Target, the Kunitz-type serine protease inhibitor BbKI from Bauhinia bauhinioides: SVVVDTNGQPVSNGADAYYLVPVSHGHAGLALAKIGNEAEPRAVVLDPHHRPGLPVRFESPLRINIIKESYFLNIKFGPSSSDSGVWDVIQQDPIGLAVKVTDTKSLLGPFKVEKEGEGYKIVYYPERGQTGLDIGLVHRNDKYYLAVKDGEPCVFKIRKATDE

Starting binder, a nanobody: QVQLVESGGGLVQPGGSLRLSCVASGFTYSSSTFSIMGWFRQAPGKEREGLSRILLSDGSGTSYSDSVKGRFTISRDNAKNTVYLQMNSLKPEDTAVYYCARYDFPKGTSGSETYWGQGTQVTVSS

Structure prediction before any mutation:
Amino acid sequence: SVVVDTNGQPVSNGADAYYLVPVSHGHAGLALAKIGNEAEPRAVVLDPHHRPGLPVRFESPLRINIIKESYFLNIKFGPSSSDSGVWDVIQQDPIGLAVKVTDTKSLLGPFKVEKEGEGYKIVYYPERGQTGLDIGLVHRNDKYYLAVKDGEPCVFKIRKATDE
Amino acid sequence: QVQLVESGGGLVQPGGSLRLSCVASGFTYSSSTFSIMGWFRQAPGKEREGLSRILLSDGSGTSYSDSVKGRFTISRDNAKNTVYLQMNSLKPEDTAVYYCARYDFPKGTSGSETYWGQGTQVTVSS
């Protein structure tokens, strides 16, 4: 099925930025945080003091201008010309399989966006042809980290970022 | 040597039950490795389908595909290094080779180190 924003319009393949607005957690926004003694904040978190948060772009290598639930995607922060904010899943104690930004983008991204309840969940695929793993929230040290939490997905509405 | 060995397959009538086992050996468990085990199946001419999985490292619960939810149950016995798939209310469309898989995520890596078993045949026929 076509992935749609809060206005019912198709989500674009790379052209537009979108806020991921959780259906719970006080509409906290996406932000970056450190895990432990990291030099730079690379972990993706939901931060209630960061609303509407950092917007993302969804990118597929397919020759199509919209996103469907069946597509493997890269998800990234930052402008379409940059690969410095690309999401990946990295094992990081004590969080587990944490969503973190990297400087490297794979040809097929490891994520899909799938309908869940009143919004969408993000699903991580460590290998093509595998069952996906739901991205949810791991609560540690008063932060909500995006991480694999299978069976307990975080559900987002996708809101087009205007003026971006 | 890392190995996964499935057992418990066979021929069963529709509505019947089977219990599959997957015994893992040769793994060095580390508190810094996040591990997942799951069950897959592949029928002739079809793509491999993920059925169920269980997160081993962080205590997260189980997950099921819609095609088997309510009929199949995954479980683990840590002392025996074994994962089970209890299959109830079996249907002819459940006929396939069933595989277990293990995904290890060493600290600081992206992607998984994936291990597959040899598979066990399940046939549901009247």

The site spans target strand residues D88 to Q91, L97, Y124 and L133, and loop residues D93, P126 to G132 and D150. Binder F34 and F105 lie against target Q91 and L97, while binder G108 and T109 form backbone hydrogen bonds with that glutamine. Binder R53 forms a salt bridge with target D150.

Numbering is sequential along each chain, not by an antibody scheme. All structures and outcomes here are computed by a model, and none is measured.

## Positions 105 and 110

What comes of F to I at position 105 with S to Y at position 110, both in CDR3?

The model finds the design about as likely to bind as the start, which stays. The smaller I105 keeps target L97 but gives up Q91, Y124 and P126. Y110 trades serine's hydrogen bond to target D88 for packing along that strand, so gains and losses may cancel.

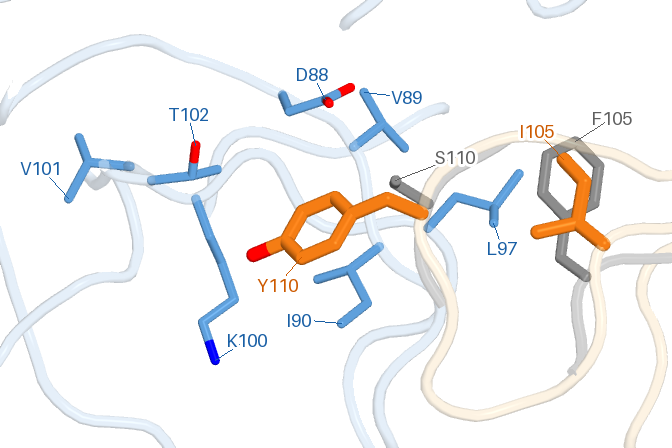
F to I at 105 and S to Y at 110 near target D88, I90 and L97, with old side chains gray, new ones orange and target residues blue. Only one of the repeated predictions is pictured each time, with dashes for its possible hydrogen bonds; a bond that most other predictions lack is treated as absent in the text.

## Asparagine at 105

What about F to N at position 105, again with S to Y at position 110?

Predicted binding becomes far less likely than for the start, and no reliable pose emerges. Only position 105 differs from the previous design, suggesting that a small polar amide suits the patch around target L97 less well than isoleucine.

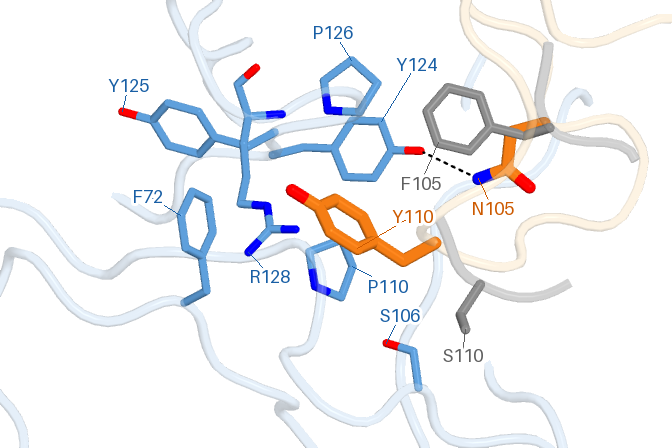
F to N at 105 and S to Y at 110 near target Y124 and P126, with the old binder overlaid on the new pose.

## Two aromatics in CDR3

How does S to W at position 110 fare with T to Y at position 114?

The modelled chance of binding hardly moves, and neither is kept. W110 covers target D88 to I90 instead of hydrogen bonding to D88. Binder position 114 switches its hydrogen bonding from target E127 to the R128 and G129 backbone. The pose shifts and binder Y103 leaves target Q130, perhaps offsetting the added packing.

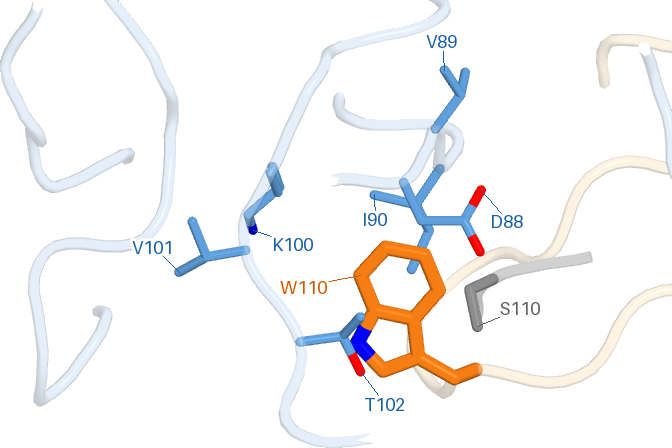
S to W at 110 near target D88 to I90, with the old binder overlaid on the new pose.

## Positions 109 and 112

What follows from T to S at position 109 and S to G at position 112, in CDR3?

By the model, binding is about equally likely, so the start remains. Binder position 109 loses its backbone bond to target Q91, and 112 its faint contact with target P126 and E127. In the shifted pose, binder F34 gains a backbone bond to Q91, which may compensate.

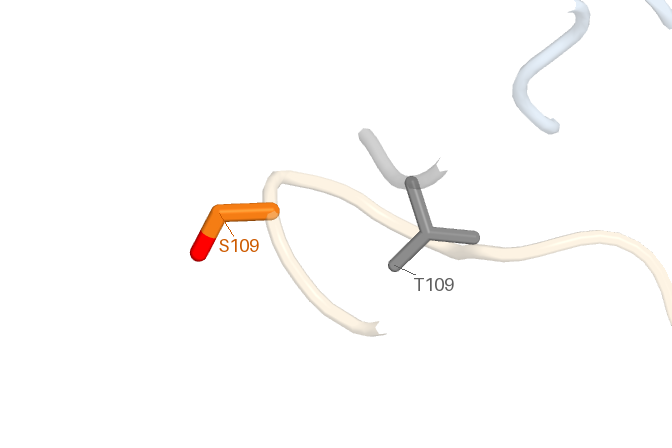
T to S at 109, with the old binder overlaid on the new pose and no target residue close enough to draw.

## Methionine and isoleucine

What happens with F to M at position 105 and S to I at position 110?

The model rates this design less likely to bind. It removes the ring lying on target L97 and Y124 and the hydroxyl bonded to target D88, but the pose is too uncertain to show which matters.

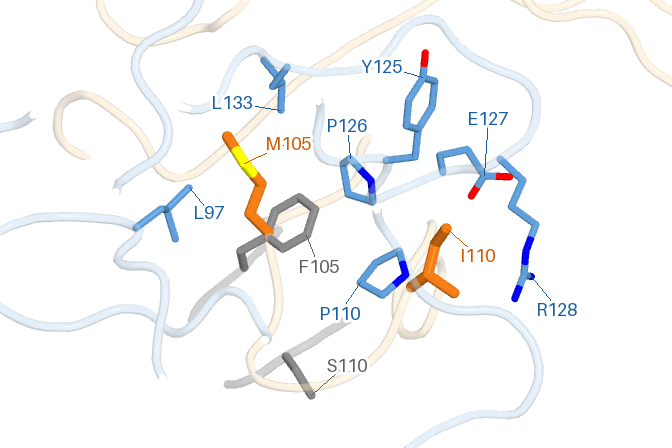
F to M at 105 and S to I at 110 near target L97 and P126, with the old binder overlaid on the new pose.

## Positions 106 and 113

How about P to R at position 106 and E to Y at position 113, in CDR3?

Binding is far less likely, by the model. Binder P106 only grazes target Q91, E113 has no stable partner, and the mutant cannot be placed reliably, so contacts offer no explanation. Losing proline may loosen the loop.

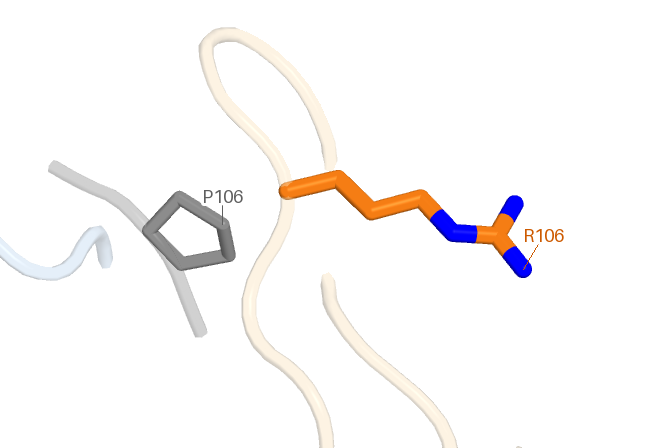
P to R at 106, with the old binder overlaid on the new pose and no target residue close enough to draw.

## Positions 34 and 103

What do F to Y at position 34, in CDR1, and Y to R at position 103, in CDR3, do together?

They make predicted binding far more likely, giving the best design so far. Y34 keeps target Q91 and L97 and adds G96. Binder position 103 leaves target Q130 to rest on P126 and hydrogen bond to its backbone, plausibly because arginine's long side chain can reach the carbonyl. Binder I36 and L55 also gain packing on target P126 and L133, respectively. Neither mutation can be credited alone.

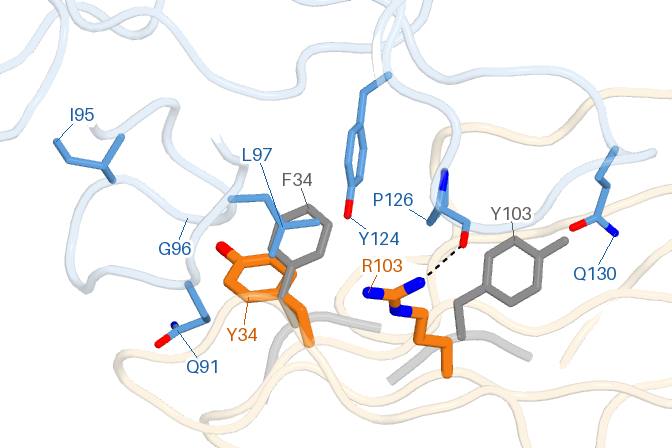
F to Y at 34 and Y to R at 103 near target G96, L97, P126 and Q130.

## Positions 105 and 109

On this new background, what of F to M at position 105 with T to S at position 109?

The design is far less likely to bind in the model. M105 retains target L97 but loses Q91 and Y124, whereas S109 preserves the backbone bond to target Q91. That points tentatively to the missing ring.

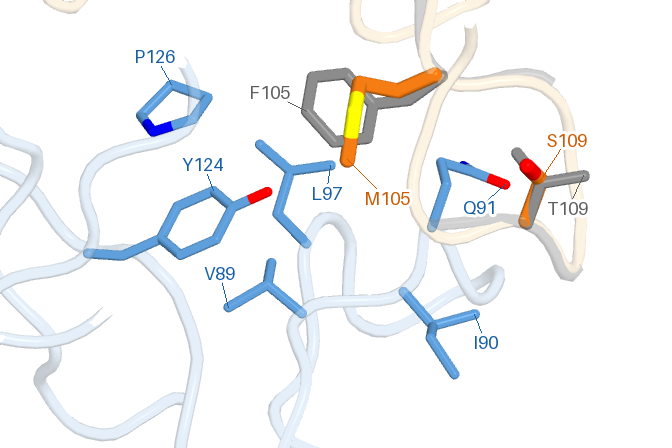
F to M at 105 and T to S at 109 near target Q91, L97 and Y124.

## Two mutations in CDR2

How do R to N at position 53 and L to I at position 55 fare?

The model suggests binding is probably less likely. N53 hydrogen bonds to target Q130 and T131 but, being neutral, loses the salt bridge to D150. I55 gives up leucine's packing on target L133.

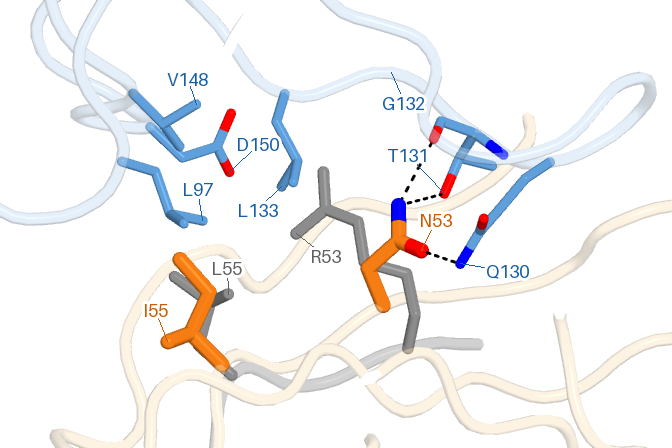
R to N at 53 and L to I at 55 near target Q130, L133 and D150.

## Positions 53 and 106

And R to L at position 53 with P to Y at position 106?

The predicted likelihood of binding is about unchanged, and neither is kept. L53 loses arginine's polar bonds but still lies against target Q130 and L133, adding P126. Y106, like proline, only brushes target Q91. Apparently neither the salt bridge nor the proline is indispensable.

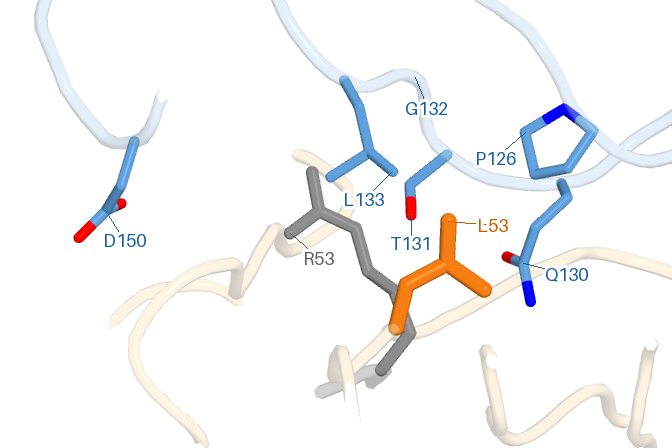
R to L at 53 near target P126, Q130, L133 and D150.

## Positions 107 and 110

What results from K to D at position 107 and S to W at position 110, in CDR3?

This pair is less likely to bind, by the model. Binder K107 forms a salt bridge with target D93, while D107 puts a negative charge beside that acid. Repulsion may outweigh the fuller packing of W110 on target D88 to I90.

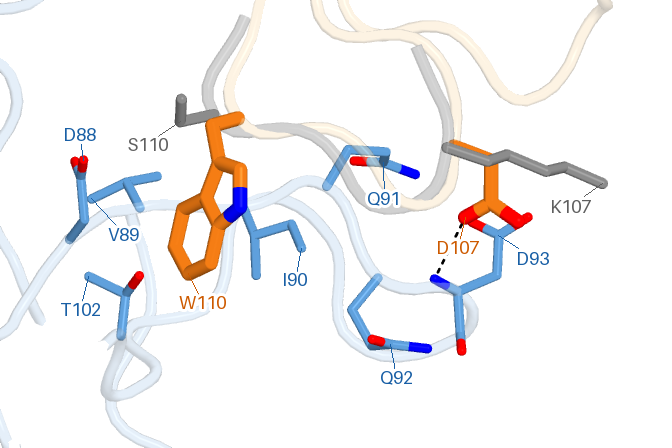
K to D at 107 and S to W at 110 near target D88 to D93.

## Positions 36 and 61

What about I to F at position 36, in CDR1, and G to Y at position 61, in CDR2?

Modelled binding becomes far less likely. Y61 gains hydrogen bonds to the target backbone from V148 to D150, but F36 loses isoleucine's packing on target P126 and L133. The pose shifts and the binder's framework loses contacts with target G129 and Q130, suggesting the added bulk fits poorly.

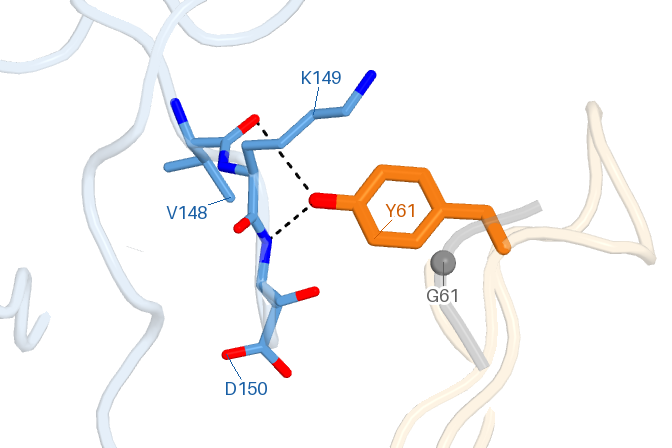
G to Y at 61 near target V148 to D150, with the old binder overlaid on the new pose.

## Positions 109 and 112 again

With binder Y34 and R103 present, what do T to S at position 109 and S to G at position 112 do?

The model now finds binding more likely, and this becomes the best design so far. S109 keeps the backbone bond to target Q91, and position 112 has no lasting contact before or after. The contacts do not explain the gain, though altered loop flexibility might.

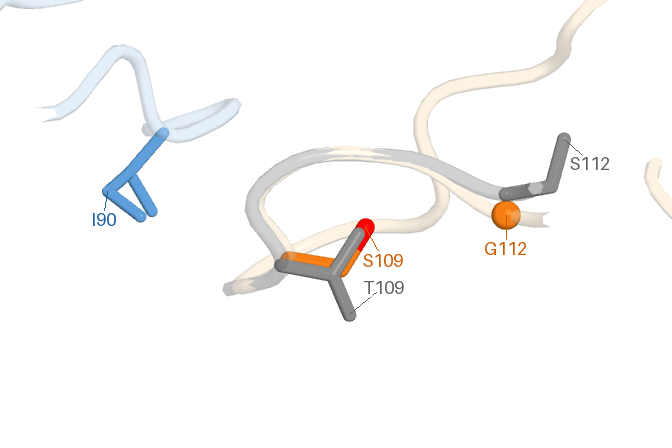
T to S at 109 and S to G at 112 near target I90.

## Positions 34 and 105

What follows Y to S at position 34 with F to L at position 105?

The design is predicted to be far less likely to bind, and its pose is uncertain. Two binder rings that cover target L97 disappear together, and the smaller replacements may leave that hydrophobic patch underfilled.

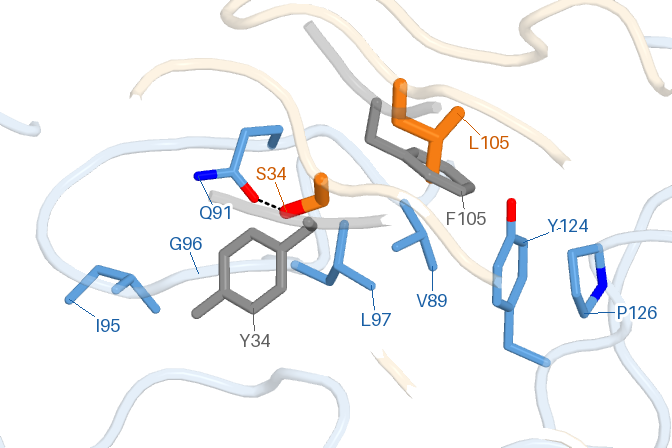
Y to S at 34 and F to L at 105 near target Q91, L97 and Y124.

## Positions 60 and 108

How do S to H at position 60, in CDR2, and G to N at position 108, in CDR3, fare?

Binding is about as likely as before in the model, so neither carries forward. H60 just reaches target D150, where serine has no regular contact. N108 keeps glycine's bond to target Q91, which uses only backbone atoms.

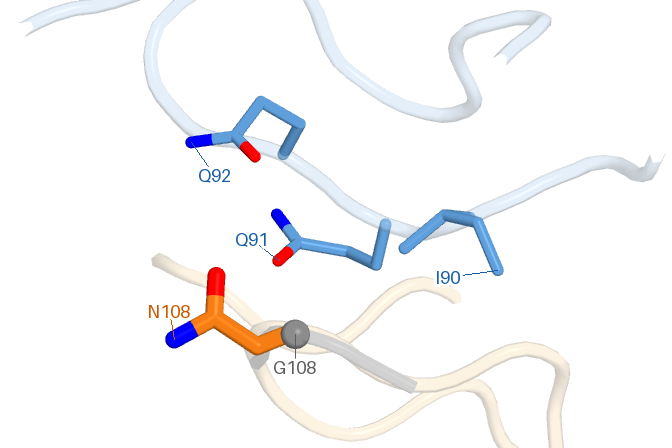
G to N at 108 near target I90, Q91 and Q92.

## Positions 34 and 107

What comes of Y to F at position 34 with K to S at position 107?

This design is more likely to bind, by the model, and both mutations are kept. F34 holds target L97 but drops G96. S107 only skims target Q91 and D93, as the lysine does in this background. No new contact accounts for the gain.

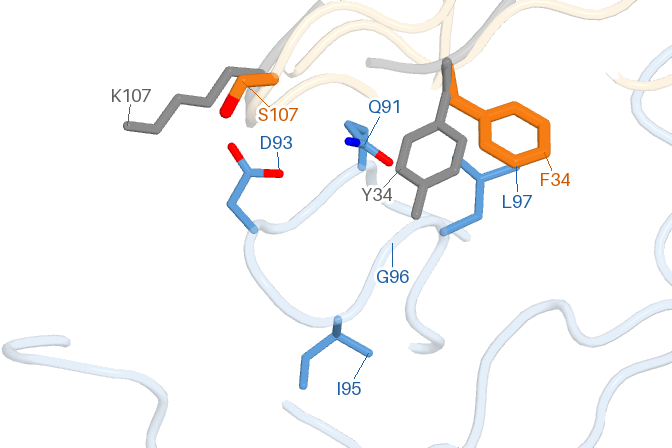
Y to F at 34 and K to S at 107 near target Q91, D93 and L97.

## What the target wants

The best design overall is: QVQLVESGGGLVQPGGSLRLSCVASGFTYSSSTFSIMGWFRQAPGKEREGLSRILLSDGSGTSYSDSVKGRFTISRDNAKNTVYLQMNSLKPEDTAVYYCARRDFPSGSSGGETYWGQGTQVTVSS

It differs from the start by R103, S107, S109 and G112. The model places it confidently and finds it far more likely to bind.

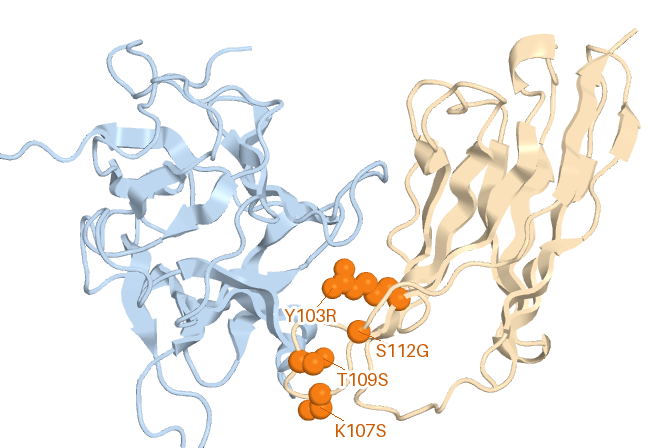
The final complex, with the target pale blue, the binder pale orange and side chains that differ from the start as orange spheres.

The predictions favor aromatic rings at binder positions 34 and 105 over target L97, and arginine at 103 reaching the backbone of target P126. Binder positions 32, 108 and 109 hold target Q91 through their backbones, and small residues suit 107, 109 and 112. Binder F40, G50, S52, R53, L55, S63 and T114 line target E127 to L133, with leucine apparently tolerated at 53.

The predictions disfavor asparagine at binder position 105, losing both rings over target L97, an acid facing target D93, and added bulk at binder 36 and 61 together. No design with a large residue at 110 comes out ahead. Because the mutations come in pairs, most single-position preferences remain inferences.